# Antibody variants against an iron dependent repressor DNA binding domain

The target was the iron dependent repressor DNA binding domain protein from Eubacteriales.

Target sequence: MKMQESAQDYLESILILSQKQDYVRATDICAYFGYARATVSVFMKQLRENGYVSMDEHKHISLTEAGRQVAVEMYERHKFLSAFFESIGVPEEIAVRDACRMEHYISADTFKALKEHFGTSAEIEVGK

Starting antibody Fv, each chain numbered sequentially: VH: QITLKESGPTLVKPTQTLTLTCTFSGFDPNRLVTIVSWIRQPPGKALEWLASIYWAGRKVYNPSLKSRLTVTKDTSKNQVVLTMTNMDPVDTATYYCAREESIESVYWGQGTLVTVSS VL: DIQMTQSPSSLSTSVGDRVTITCRASQDIDDNLAWYQQKPGKAPKLLIYDASNLVSGVASRFSGSGSGTDFTFTISSLQPEDVATYFCQQDYTTPQTFGQGTKLEIK

Modelled complex:
Amino acid sequence: MKMQESAQDYLESILILSQKQDYVRATDICAYFGYARATVSVFMKQLRENGYVSMDEHKHISLTEAGRQVAVEMYERHKFLSAFFESIGVPEEIAVRDACRMEHYISADTFKALKEHFGTSAEIEVGK
Amino acid sequence: QITLKESGPTLVKPTQTLTLTCTFSGFDPNRLVTIVSWIRQPPGKALEWLASIYWAGRKVYNPSLKSRLTVTKDTSKNQVVLTMTNMDPVDTATYYCAREESIESVYWGQGTLVTVSS
Amino acid sequence: DIQMTQSPSSLSTSVGDRVTITCRASQDIDDNLAWYQQKPGKAPKLLIYDASNLVSGVASRFSGSGSGTDFTFTISSLQPEDVATYFCQQDYTTPQTFGQGTKLEIK
């Protein structure tokens, strides 16, 4: 499976949901995106077969180490870029929307440089 | 305790537009994702799903009825509104709203019977 | 659309009897099937989700099994309060669809 914007979004959603509730099921991902179970089921099978997620006998979803690395990186980018855009005067709704799109397309080197040169705000937390 | 209540007219004439409101209370405001759905049940027949609206505002409609349905929400009033155009006697049914907070936590209103007749 | 076919359409049996209701999906839905109980004039009540998982607080005499296209709902020992219509629902694909129901009565 090639790592695509959709796969990154799914892995990030699993991380976000796991912070708000004890267990994550495919139906929670369905509700998060507004997708049918069939759509999520197909994609979750691909994520599982490629080693990004695991599922126990109760159908609870967990991120593998590889999946967690992708999810944490996307989440860090989302939080940093949203806060950065707001800090330079972008309205919150637009800042969040643009951050969600941008987080998939910038390189790790570019993100690191952005954090080092512009990441002075206490509102931006990474990996914590 | 989550409660749901459907409100709106109980009698409409053919070709009129039906507007139903689902009002809910007692929900956990910290719950991240929820789904509100409209389902109807014609007398003596199976339930039929009409539409769902997701927490982020995405709407999904039954394809067979999509051109006649609109669902909207008003979070400040804790309401979800269903509009169905061009009503016909075959649309006579009990209309329910339901709120899903998880796969096993689904809450239904008592339903409201809507009769479509001249 | 996925059609849900229930059998039987009605059933009359005695208190204490074992009740079995079946539901067949027109295509593979994995285990994405729910069972509901509906009493006259009342909203449906979810009993079982994902084919076999009992909702918390639902009596243990209710159970479900199956996957793919063929599903079974069982009441191990019928009680007077179990008089209702029972129906299955798939939520695997849009539109969600429901079985026609099985009306359960006591002789």

All structures and outcomes here were predicted rather than measured, and real binding may differ.

## Light-chain position 92

The first trial put methionine in place of light-chain Tyr92, in CDR-L3, and was predicted to bind worse than the starting design. The tyrosine had rested against target Arg37 and Ala38, with hydrogen bonds between its backbone and theirs. Methionine has the same backbone groups, so the missing ring was a plausible cause, but the variant could not be placed reliably on the target.

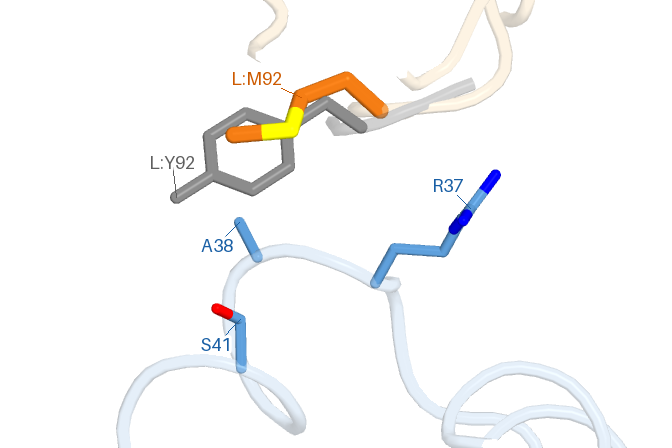
Methionine (orange) in place of light-chain Tyr92 (gray), with target Arg37, Ala38 and Ser41 (blue). Throughout, dashed lines are the polar contacts of just the one model drawn; the text goes by what most predictions agree on, which may be fewer bonds.

The second trial combined isoleucine in place of light-chain Tyr92 with histidine in place of light-chain Tyr49, and predicted affinity was far lower. Tyr49, a framework residue, had only grazed target Arg25. That made position 92 the likelier culprit, though two changes and an uncertain structure left the question open.

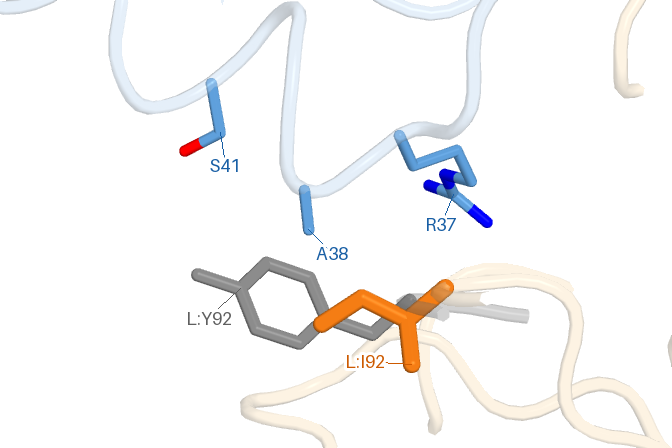
Isoleucine in place of light-chain Tyr92, beside target Arg37, Ala38 and Ser41.

## Heavy-chain positions 54 and 103

Methionine in place of heavy-chain Tyr54, in CDR-H2, was far inferior by the score. The tyrosine had lain against target Ala31 and Gly34. Such small residues leave a shallow surface that a flat ring can cover, perhaps better than a flexible chain can. No dependable arrangement emerged for the methionine.

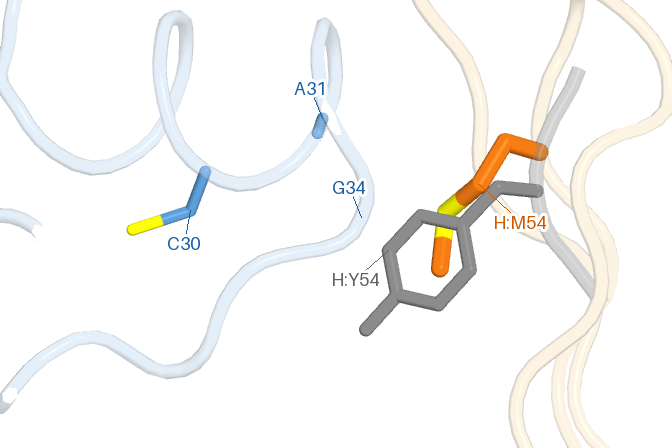
Methionine in place of heavy-chain Tyr54, near target Cys30, Ala31 and Gly34.

With aspartate in place of heavy-chain Ile103, in CDR-H3, the predicted effect was negative. Isoleucine had packed against target Thr27. Aspartate offers less nonpolar surface and is costly to remove from water, which may explain the result, although its own contacts remained uncertain.

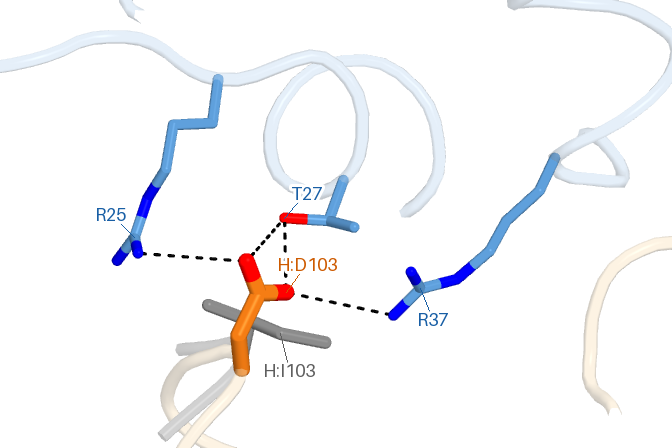
Aspartate in place of heavy-chain Ile103, with target Arg25, Thr27 and Arg37.

Arginine in place of heavy-chain Tyr54 was predicted to bind much worse. It brought a long, charged side chain to the position facing target Ala31 and Gly34, neither of which offers a countercharge. Without a trustworthy structure, that mismatch was only an inference.

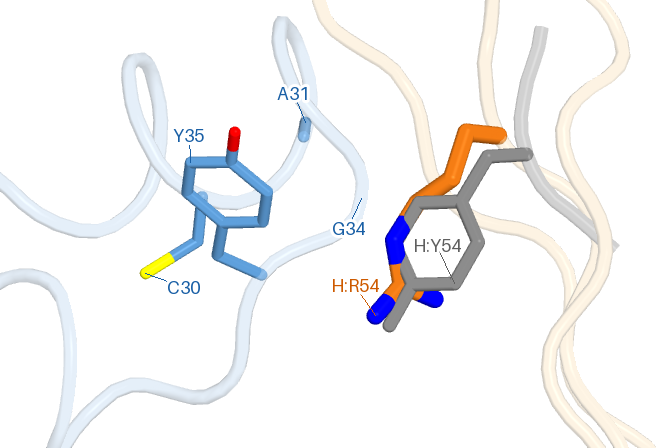
Arginine in place of heavy-chain Tyr54, near target Cys30, Ala31, Gly34 and Tyr35.

Threonine in place of heavy-chain Tyr54, together with tryptophan in place of light-chain Asn32, was computed to be strongly unfavorable. Asn32, in CDR-L1, had touched and hydrogen-bonded to target Arg37. Tryptophan may have crowded that arginine, and threonine may have been too short to cover target Ala31 and Gly34. The complex was poorly defined, and the two effects could not be separated.

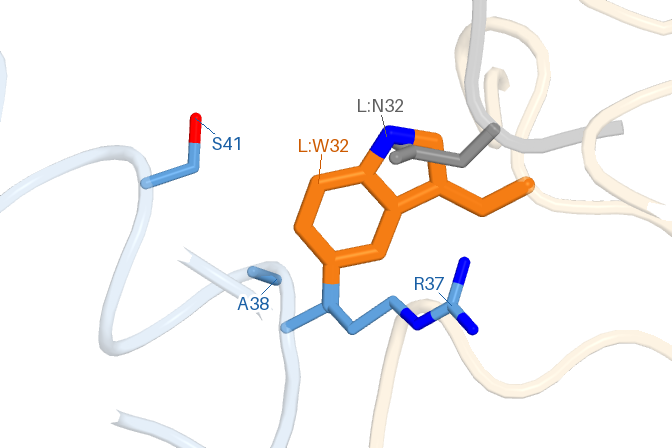
Tryptophan in place of light-chain Asn32, beside target Arg37, Ala38 and Ser41.

For histidine in place of heavy-chain Tyr54, predicted affinity was lower, so the starting design remained the running best. The penalty was milder than with methionine or arginine. Histidine's smaller aromatic ring might have partly reproduced the fit over target Ala31 and Gly34, though no reliable placement confirmed this.

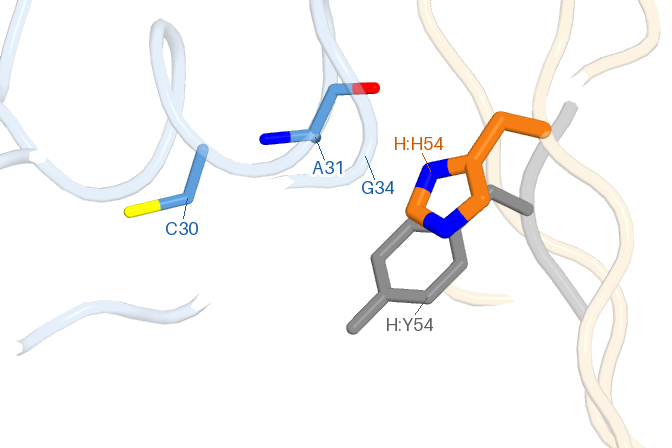
Histidine in place of heavy-chain Tyr54, with target Cys30, Ala31 and Gly34.

## CDR-H1 and CDR-L3

The eighth trial paired alanine in place of heavy-chain Val33 with histidine in place of light-chain Tyr92, and it was predicted to bind better. In CDR-H1, alanine kept valine's contacts with target Ala31 and Tyr32 and added target Asp28. Histidine preserved the backbone hydrogen bonds to target Arg37 and Ala38 but packed only against Ala38.

Elsewhere, heavy-chain Leu32 met target Lys20, and heavy-chain Glu104 formed a salt bridge with target Arg25. The smaller side chains may have let the antibody settle differently, but neither change could be credited alone. Both were carried into the new running best.

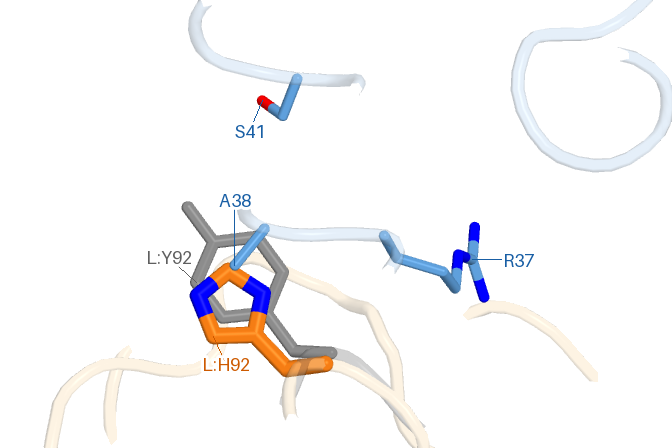
Histidine in place of light-chain Tyr92, beside target Arg37, Ala38 and Ser41.

## CDR-H2 and light-chain position 91

Lysine in place of heavy-chain Ala56 had a positive predicted effect and joined the running best. Alanine had scarcely reached target Tyr32, whereas lysine packed against it and formed a backbone-to-backbone hydrogen bond with it. The neighboring heavy-chain Trp55 gained a similar bond to target Ala31. No new salt bridge appeared, so the benefit probably came from lysine's hydrocarbon stem and the seating of the loop more than from its charge.

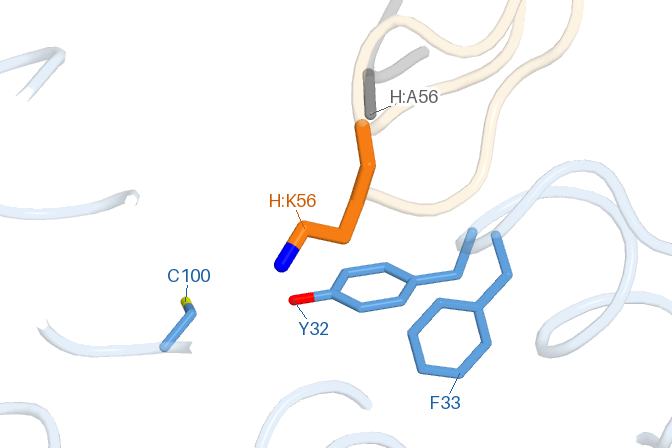
Lysine in place of heavy-chain Ala56, near target Tyr32, Phe33 and Cys100.

Lysine in place of heavy-chain Tyr54 was far inferior to that running best by the score. The variant gave no credible bound structure. As with arginine, a flexible, charged chain seemed a poor substitute for a ring lying over target Ala31 and Gly34.

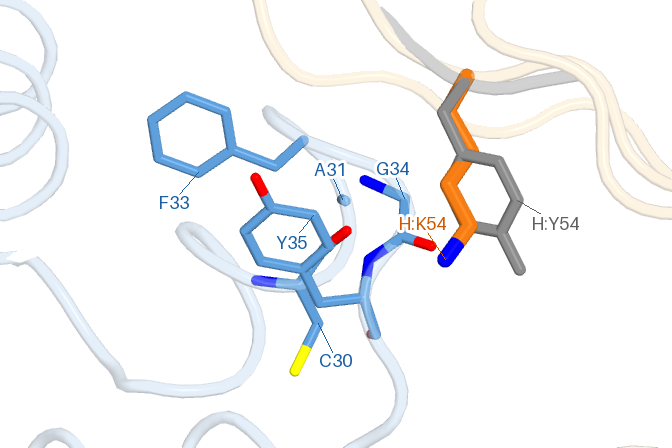
Lysine in place of heavy-chain Tyr54, overlaid on the earlier design's pose, with target residues including Ala31 and Gly34.

Tyrosine in place of light-chain Asp91, in CDR-L3, gave much lower predicted affinity. Both residues packed against target Arg37, but only aspartate formed a salt bridge, suggesting that contact alone could not replace the charge pairing. The backbone bonds from heavy-chain Trp55 and Lys56 to target Ala31 and Tyr32 also disappeared, so a change in one chain had disturbed the modelled contacts of the other.

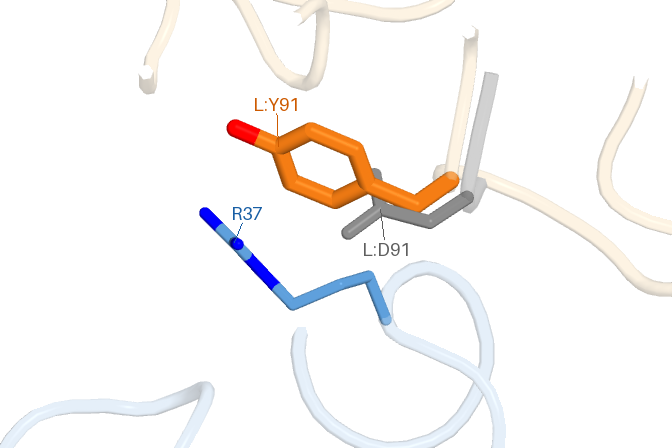
Tyrosine in place of light-chain Asp91, with target Arg37.

Glycine in place of heavy-chain Trp55 was computed to be favorable and was kept in the running best. The backbone bond to target Ala31 survived, while tryptophan's packing against target Tyr32 was lost. Heavy-chain Leu32 now touched that tyrosine and left target Leu17, and heavy-chain Ala33 lost its contacts with target Ala31 and Tyr32. These exchanges did not clearly explain the gain. Glycine's backbone freedom may have eased strain in the loop.

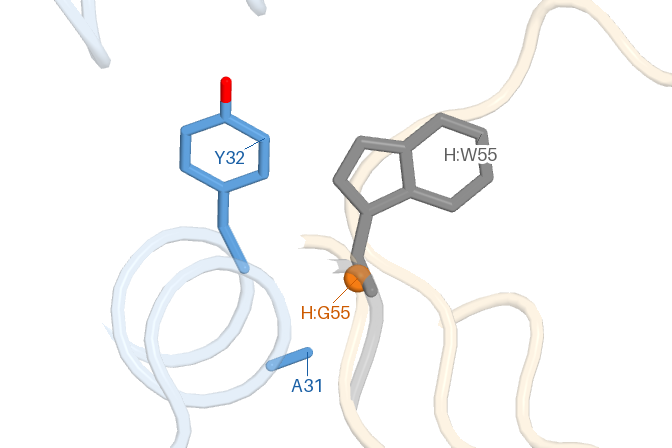
Glycine in place of heavy-chain Trp55, beside target Ala31 and Tyr32.

Glutamate in place of light-chain Asp91 left predicted affinity about the same, and the running best retained aspartate. The longer acid kept both the packing and the salt bridge with target Arg37. Set beside the tyrosine trial, this suggested that negative charge mattered more here than exact length.

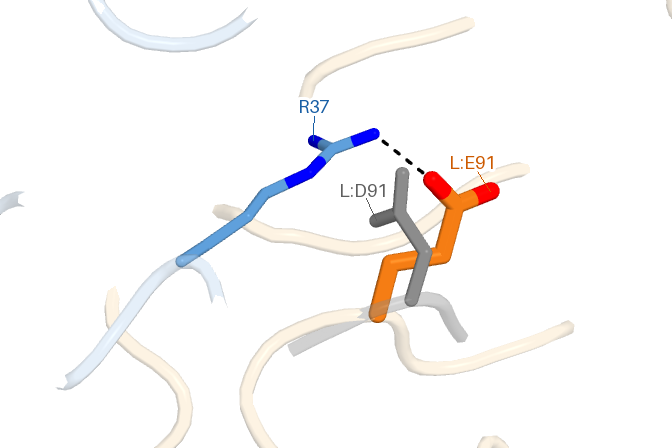
Glutamate in place of light-chain Asp91, with target Arg37.

## Around CDR-L2 and heavy-chain positions 30 and 58

A trial with tryptophan in place of heavy-chain Asn30 and asparagine in place of light-chain Asp50 was predicted to bind far worse. Asn30, in CDR-H1, had merely brushed target Lys20, while Asp50, in CDR-L2, had formed a salt bridge with target Arg37. Neutralizing that acid was a plausible cause, but the structure was unreliable and the bulky tryptophan could also have contributed.

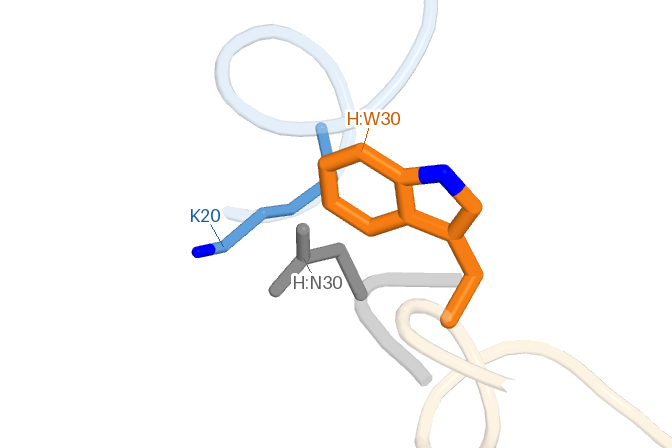
Tryptophan in place of heavy-chain Asn30, overlaid on the earlier design's pose, with target Lys20.

With leucine in place of heavy-chain Arg58 and leucine in place of light-chain Tyr49, the predicted effect was negative, and neither change was kept. Arg58, in CDR-H2, had lain against target Phe33 and Gly34 and hydrogen-bonded to the Gly34 backbone. Leucine, whose side chain cannot form such a bond, kept only the Gly34 packing. Light-chain position 49 lost its faint contact with target Arg25. A new hydrogen bond from heavy-chain Arg31 to target Gln21 apparently did not compensate, and each change's share of the loss remained unknown.

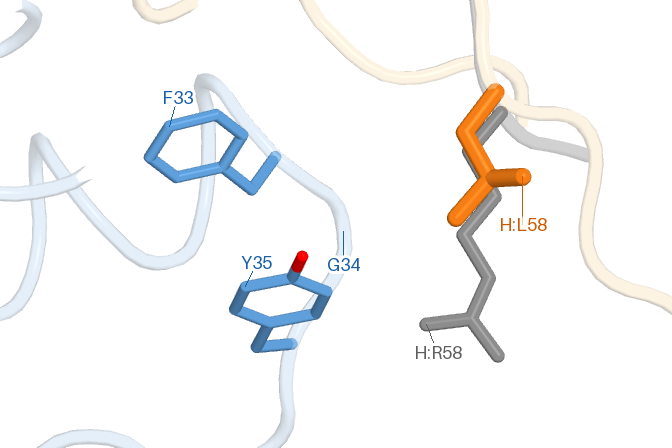
Leucine in place of heavy-chain Arg58, near target Phe33, Gly34 and Tyr35.

## The whole interface

The overall best design was far superior to the start by the score, and its interface was predicted with confidence. It carried heavy-chain Ala33, Gly55 and Lys56 and light-chain His92.

Final sequence: VH: QITLKESGPTLVKPTQTLTLTCTFSGFDPNRLATIVSWIRQPPGKALEWLASIYGKGRKVYNPSLKSRLTVTKDTSKNQVVLTMTNMDPVDTATYYCAREESIESVYWGQGTLVTVSS VL: DIQMTQSPSSLSTSVGDRVTITCRASQDIDDNLAWYQQKPGKAPKLLIYDASNLVSGVASRFSGSGSGTDFTFTISSLQPEDVATYFCQQDHTTPQTFGQGTKLEIK

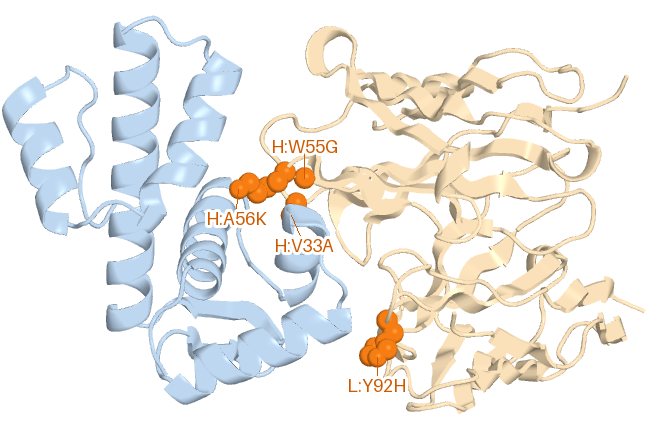
The final complex, with the target in pale blue, the antibody in pale orange and side chains that differ from the start as orange spheres.

On the light-chain side, the predictions favored surrounding target Arg37 with acidic and polar residues: aspartate or glutamate at position 91, alongside Asp50 and Asn32, although these last two were altered only in paired changes. An aromatic ring seemed preferable at light-chain position 92, against target Ala38.

On the heavy-chain side, they favored a close fit along target Ala31 to Gly34. That meant tyrosine at position 54, glycine at 55 and lysine at 56 with their backbones bonded to the target's, and probably arginine at 58. Nonpolar heavy-chain Ile103 against target Thr27 and acidic heavy-chain Glu104 opposite target Arg25 extended the interface, as did packing by heavy-chain Leu32, Ala33 and Ile35.

The predictions argued against replacing heavy-chain Tyr54, especially with a nonaromatic residue, against placing aspartate at heavy-chain position 103, and against removing negative charge from around target Arg37.